Designing a minibinder against a Marinilabiliaceae transmembrane protein

The surface the binder covered was mainly a helical face of a Marinilabiliaceae transmembrane protein, mixing aromatic and polar side chains, with a short helix and a loop nearby. The binder was helical and 86 residues long. All structures and binding outcomes here came from computation, not experiment.

Target sequence, possibly a single domain: MLLMFVALATFKGSAQIEKHQATFIYNFTRLVQWPEFYKEPVFILGVIGSNEAITKELKSSMGDRTVAGKEIEIVEFASGADVKKCHLLFVPESKSGQLNRAVAALSNQPALIVTENQGRQPTGSVINFSIEDGKLGIRLDQELAEAKKLLVSRQLVNFSR

Starting binder: QKFPISEEVKELIEELLEELEEGMELVKNNDIDPMKLQTLQLDYMFVKSFEEREEISEDEIEDLEQQKEQDAKDLEELREEVEELQ

Co-folded model of the target and the binder:
């Protein structure tokens, strides 16, 4: 079955990683369901940083697409302390020092926190990107997702390591 | 608001999966851009997630119809690209 794939692409340069991550992040918005009390008129996708390459790729990857009938609003937060309500928060590796402040700013809100730390998945991260054998992979913290009341599709669970 | 998945929607899901499988096969068999394969695989995962659902919303049906338009575009582009490689 084609659903048991591992991303087999070998990355030759850093510019390609953001495109792959953006495609994954778009699909996280489609493969995760947020609790009804947390829904908004738009889907809010946050990125910690300023003029980040990943933000450009996210805008390009999503275009005019919707998520469950909602437009996707992409916003950058200059620091973890500036983080406000969002459905998904991407924390670039260069901004890993901001994660704890972002977790605190979001408190117990059911935001899907996505990181890209090599090695260990940081505390507070629900999904972490890593490069293993030259391939982009993800790790899912299922216990944290459940604690946050995020419903992760079985397909995404099966894909994660 | 959710309602039971109709036979028409089940047929749409099945058609989408077949189109995505064809697209992935074209990419694999012709060594086309691996980024395209990843995109099709993720689209397949999205559509596949509806197979075991008993209920669906109007917004979710619209997302599937959006996917149908994308599949048609993807297959047309892939078939043209494969023809040019020969």
């Amino acid at each position: 079955m084609l659903l048991m794939f591992v991303a087999l692409a070998t990355f030759k340069g850093s510019a390609q990683i953001e495109k792959h991550q953006a495609t994954f992040i778009y699909n996280f918005t489609r493969l995760v369901q947020w609790p009804e009390f947390y829904k908004e008129p738009v889907f809010i996708l946050g990125v910690i940083g300023s003029n980040e390459a990943i933000t450009k790729e996210l805008k390009s990857s999503m275009g005019d697409r919707t998520v469950a009938g909602k437009e996707i609003e992409i916003v950058e937060f200059a620091s973890g302390a500036d983080v406000k309500k969002c459905h998904l928060l991407f924390v670039p590796e260069s901004k890993s020092g901001q994660l704890n402040r972002a977790v605190a700013a979001l408190s117990n809100q059911p935001a899907l926190i996505v990181t890209e730390n090599q090695g260990r998945q940081p505390t507070g991260s629900v999904i972490n990107f890593s490069i293993e054998d030259g391939k982009l992979g993800i790790r899912l913290d299922q216990e944290l997702a459940e604690a946050k009341k995020l419903l992760v599709s079985r397909q995404l669970v099966n894909f994660s390591r | 608001q959710k309602f039971p998945i109709s036979e028409e929607v089940k047929e749409l899901i099945e058609e989408l999966l077949e189109e995505l499988e064809e697209g992935m096969e074209l990419v694999k068999n012709n060594d086309i851009d691996p980024m395209k394969l990843q995109t099709l695989q993720l689209d397949y995962m999205f559509v596949k997630s509806f197979e075991e659902r008993e209920e669906i919303s109007e917004d979710e049906i619209e997302d599937l119809e959006q996917q149908k338009e994308q599949d048609a575009k993807d297959l047309e582009e892939l078939r043209e690209e494969v023809e040019e490689l020969q």

Edits were always to the binder, and each round was built on and compared with the current lead, the best design up to that point.

1. The edits were L42->M, D43->S, F46->H and Q66->I. L42 had rested against target T23, F24 and N27, D43 and F46 had engaged target R30, and Q66 had hydrogen-bonded to target T66. Predicted affinity was far lower. M42 reached target F28, L31 and F159, and H46 hydrogen-bonded to R30, but S43 and I66 made only glancing contact. No single cause could be separated out.

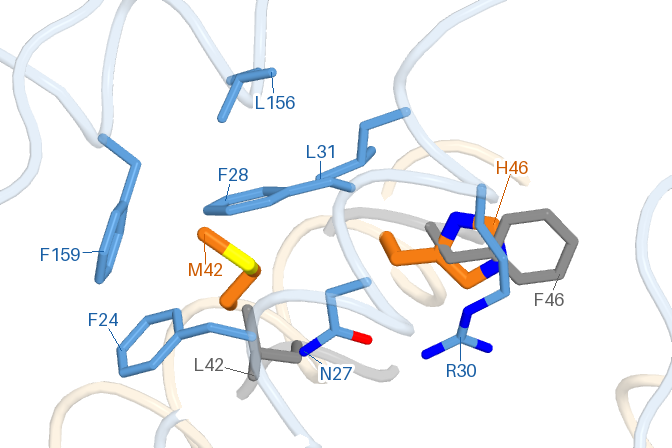
L42->M and F46->H near target F24, N27 and R30, with old side chains gray, new ones orange and target residues blue. Each close-up shows one of several predicted models, with close polar atoms joined by dashes; the description keeps to bonds found in a majority of the models.

2. M45->V shortened a side chain that had touched target L31, Q155, L156 and F159. The design ranked better and became the current lead. V45 kept only Q155, but binder K36 and T39 now met target H20, and binder Q41 met F159. Removing the flexible methionine may have let the second helix settle differently.

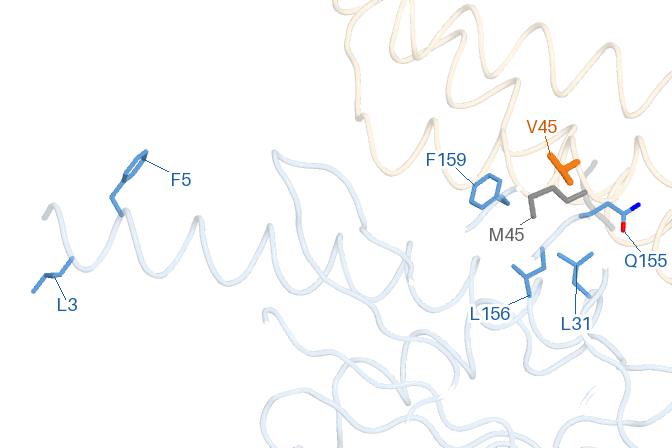
M45->V beside target L31, Q155, L156 and F159.

3. This round combined L42->F, V45->A, F46->Y and D63->N. L42 had touched target F24, N27, L31 and F159, V45 target Q155, and F46 target R30 and L31, while D63 had bonded to target Y26 and R30. The variant was expected to be a weaker binder. F42 added F28 and L156, and Y46 kept the same partners, but A45 only grazed Q155 and N63 replaced a salt bridge with a hydrogen bond. Those losses may have outweighed the extra packing.

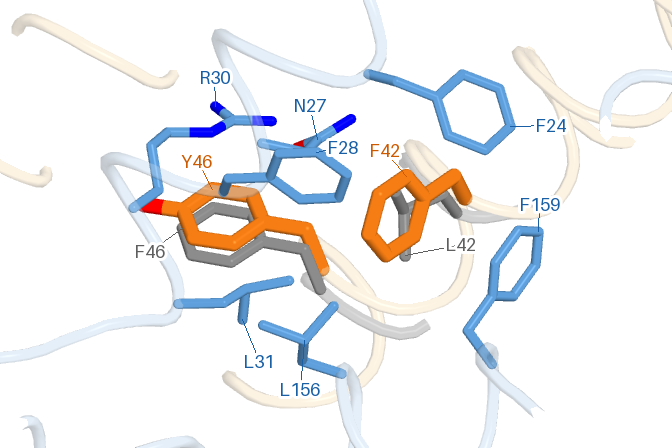
L42->F and F46->Y near target F24, F28, R30 and L31.

4. L42->I and D63->E altered the leucine beside target F24 and the aspartate bonded to target Y26 and R30. The pair ranked far worse. I42 lost F24, while E63 kept the R30 salt bridge but traded Y26 for the target A68 backbone. Binder M35, Q38 and Q41 also lost contacts, suggesting a poorer overall fit.

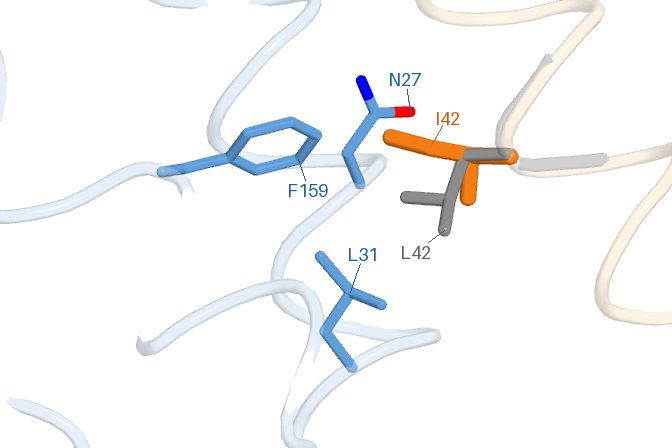
L42->I near target N27, L31 and F159, with the old binder overlaid on the new pose.

5. D43->E lengthened an acid bonded to target N27 and R30, and V45->Y replaced the valine against target Q155. Predicted affinity was about the same, so neither was kept. E43 lost both bonds, while Y45 added target F159. The effects may have cancelled, or both may have been small.

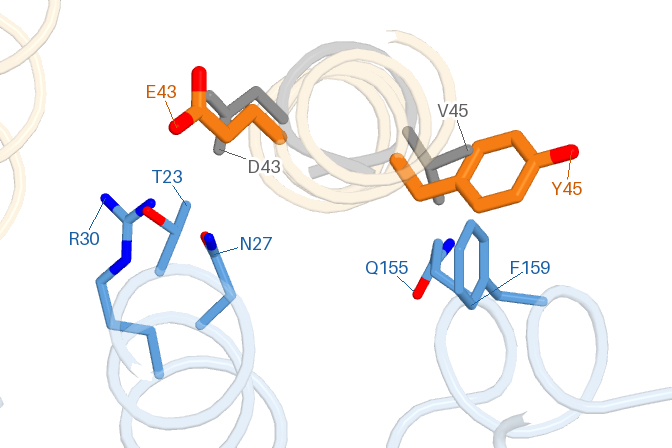
V45->Y and D43->E near target N27, R30, Q155 and F159.

6. P34->V, T39->S, L42->I and E81->A came together. P34 had touched target K135, T39 target H20, T23 and F24, and L42 the patch around target F24 and F159, while E81 had no lasting contact. Predicted affinity was higher, and all four were carried forward. S39 hydrogen-bonded to H20, V34 stayed against K135, and binder V45 gained F159. Unlike in round 4, I42 retained F24, so its fit probably depended on its surroundings. No edit could be credited alone.

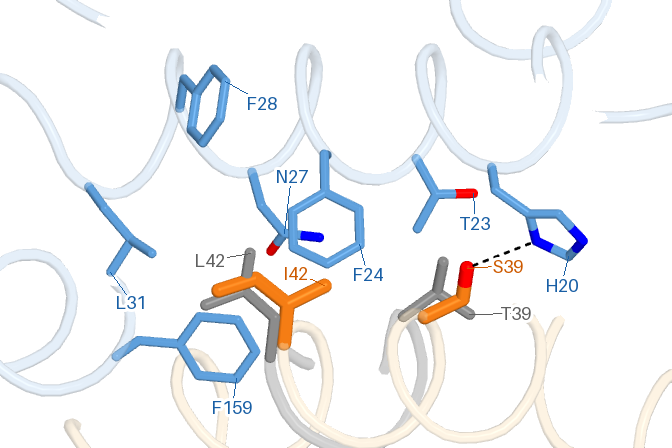
L42->I and T39->S near target H20, T23, F24 and F159.

7. M24->I changed a first-helix residue with no lasting target contact, and F46->A removed the ring lying against target R30. The result was expected to be a much weaker binder. No reliable binding arrangement emerged, leaving no contacts to explain why.

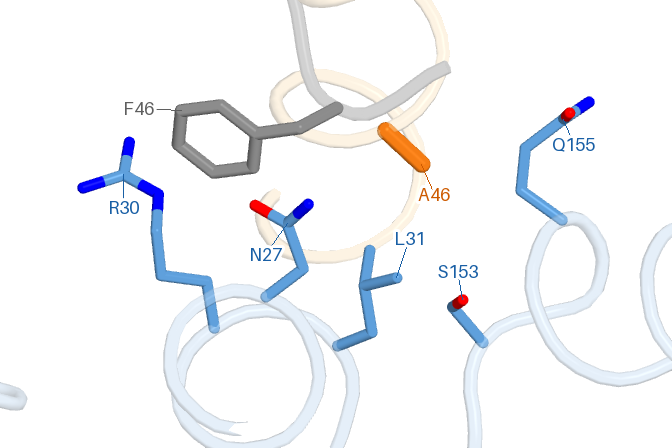
F46->A near target N27, R30 and L31.

8. F46->A was then tried alone, again removing the ring from target R30. It was expected to hurt greatly. A46 touched target L31 instead, and binder D43 lost its salt bridge to R30. An aromatic face can cover an arginine and help position it, which a methyl group probably could not do. This edit could have accounted for round 7.

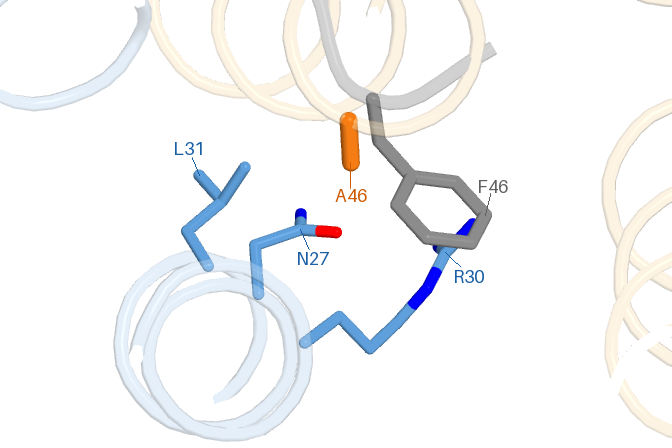
F46->A alone, beside target N27, R30 and L31.

9. Next came M35->Q, I42->Y, D63->S and Q66->I. M35 had contacted target I17, H20, K135 and L136, I42 target F24, N27 and F159, and D63 target Y26 and R30, while Q66 had grazed target D64 and R65. The design ranked far worse and could not be placed reliably. Adding polar groups at hydrophobic contacts while removing a salt bridge was a plausible cause.

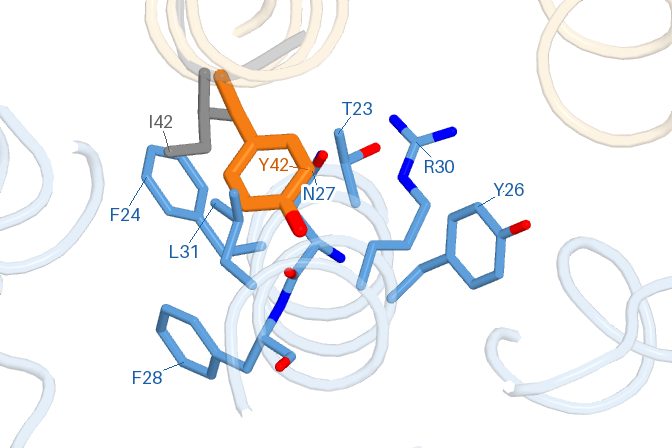
I42->Y near target F24, N27 and L31, with the variant overlaid on the earlier pose.

10. The edits were K36->I, S39->G, I42->E and Q67->K. K36 and S39 had contacted target H20, I42 had lain against target F24 and F159, and Q67 had hydrogen-bonded to target R30. Predicted affinity was far lower, and the binding mode was uncertain. Possible causes included a charge among the phenylalanines, a helix-loosening glycine and a lysine repelled by R30.

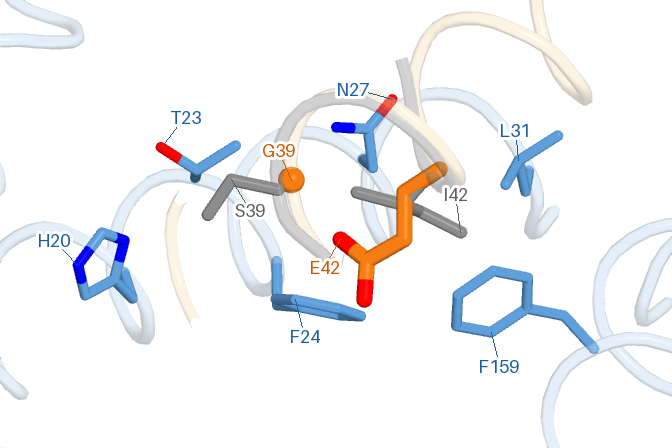
I42->E and S39->G near target H20, F24 and F159, overlaid on the earlier pose.

11. D33->T changed a loop residue hydrogen-bonded to target H20, and D59->Y a third-helix residue touching target G69. Together they were expected to help, and both entered the current lead. T33 made no lasting contact, Y59 covered target A68 and G69, and binder Q66 bonded to the target D64 backbone. The ring may have suited these small, exposed loop residues, although it was never tested alone.

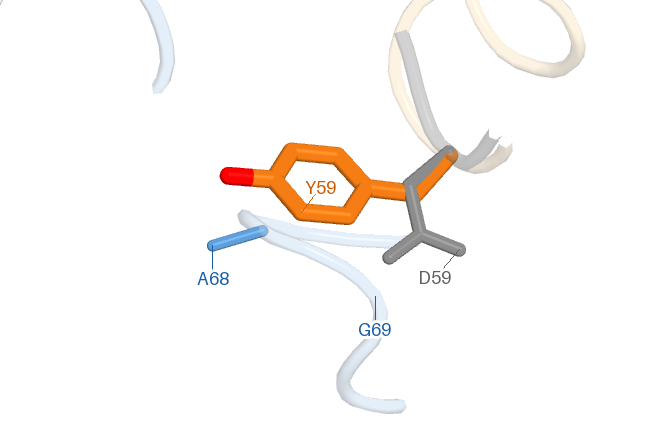
D59->Y beside target A68 and G69.

12. K36->E reversed a charge beside target H20, and D63->E lengthened the acid bonded to target Y26 and R30. The ranking hardly moved, and the current lead stayed. E36 still touched H20. E63 lost both bonds but reached the target A68 backbone, and binder Q66 and Q70 bonded to target T66 and R65 respectively, perhaps compensating.

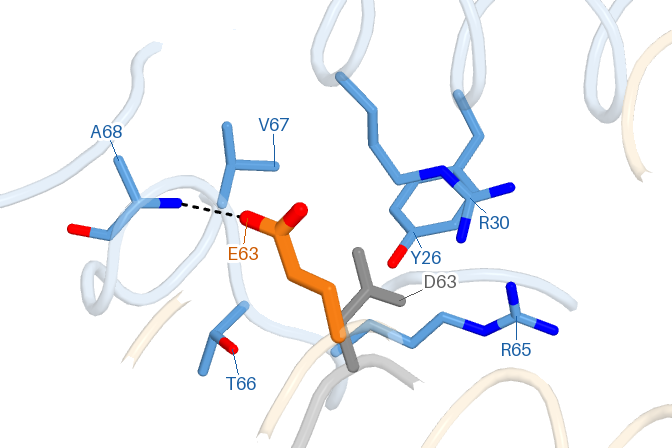
D63->E near target Y26, R30 and A68.

13. Q70->L replaced a residue that had only brushed target R65. It was expected to make little difference and was not kept. L70 lay against R65, a contact probably too peripheral to matter.

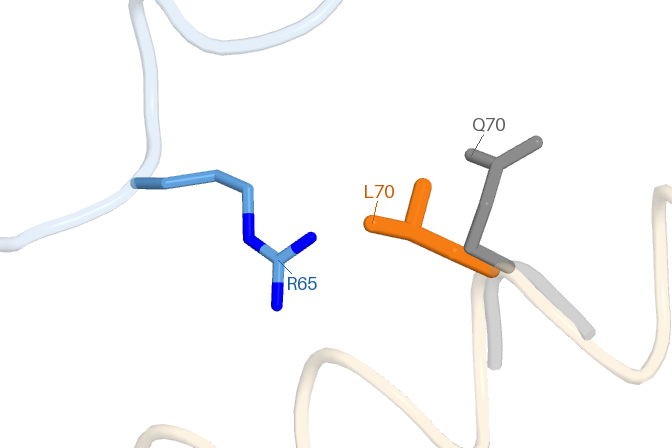
Q70->L beside target R65.

14. This round joined I42->N, D43->E, F46->Y and S49->A. I42 had touched target F24, N27 and F159, D43 target N27 and R30, F46 target R30, and S49 target Q155. A much weaker binder was expected, and no dependable arrangement was found. A polar asparagine at the hydrophobic position 42 was one suspect, though not an isolated one.

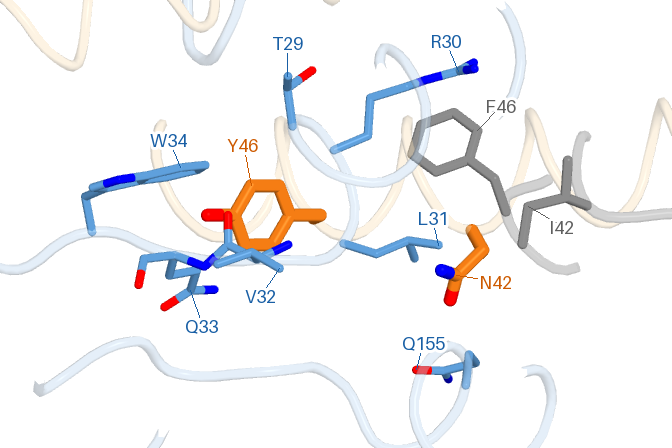
I42->N and F46->Y with target R30, L31 and Q155, overlaid on the earlier pose.

15. D43->V removed the acid bonded to target N27 and R30. Predicted affinity was essentially unchanged, and the current lead kept D43. V43 merely skimmed target T23 and N27. The salt bridge thus appeared dispensable, pointing to the missing ring as the main problem in round 8.

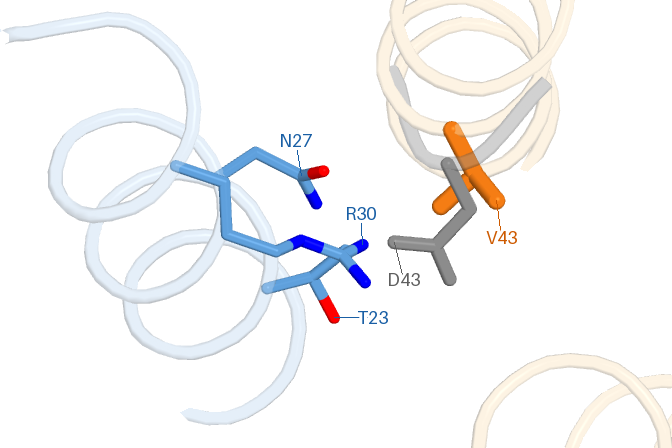
D43->V near target T23, N27 and R30.

16. F46->A and Q67->E changed the ring against target R30 and the glutamine hydrogen-bonded to it. The variant ranked far worse. The binder shifted, neither new residue held a target contact, and binder K36, D43 and V45 lost partners. A nearby acid apparently could not substitute for the ring.

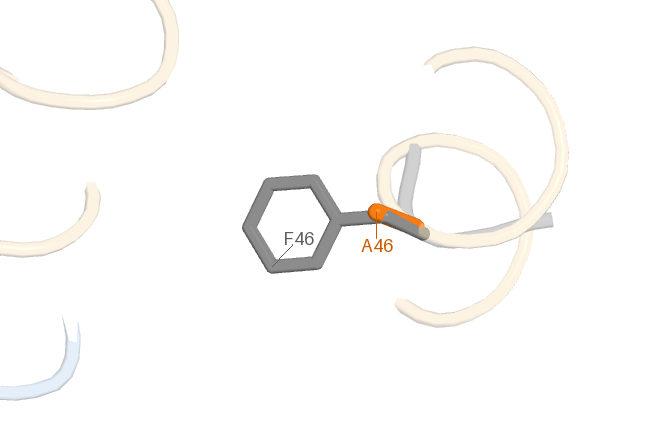
F46->A, with the old binder overlaid on the new pose and no target residue close enough to draw.

The best design came from round 11 and carried D33->T, P34->V, T39->S, L42->I, M45->V, D59->Y and E81->A. It ranked far better than the start, with a confidently predicted interface.

Final binder: QKFPISEEVKELIEELLEELEEGMELVKNNDITVMKLQSLQIDYVFVKSFEEREEISEYEIEDLEQQKEQDAKDLEELREAVEELQ

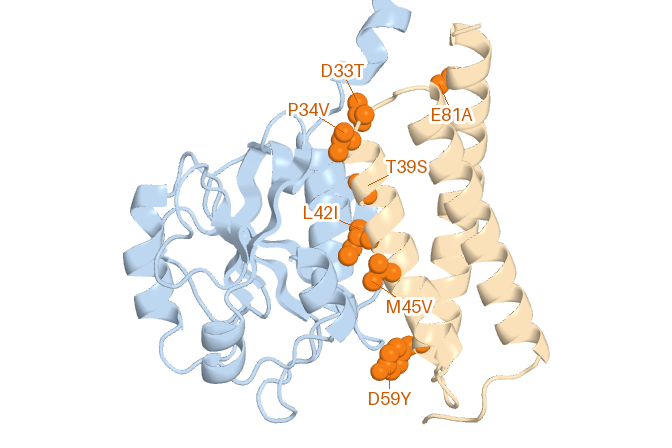
The final complex, with the target pale blue, the binder pale orange and side chains that differ from the start as orange spheres.

The predictions favored a second helix with hydrophobic residues facing the target: M35 against target I17, I131 and L136, I42 against F24 and F159, and V45, in preference to methionine, against Q155 and F159. The clearest requirement was binder F46 against target R30. Binder S39 hydrogen-bonding to target H20 and Y59 covering target A68 and G69 were favored only as parts of combined edits. Binder D63 and Q67 supplied further polar partners for R30, while positions 43 and 70 tolerated hydrophobic replacements. The predictions argued most firmly against alanine at 46, and more tentatively against polar, charged or aromatic residues at 42, which were tried only alongside other edits.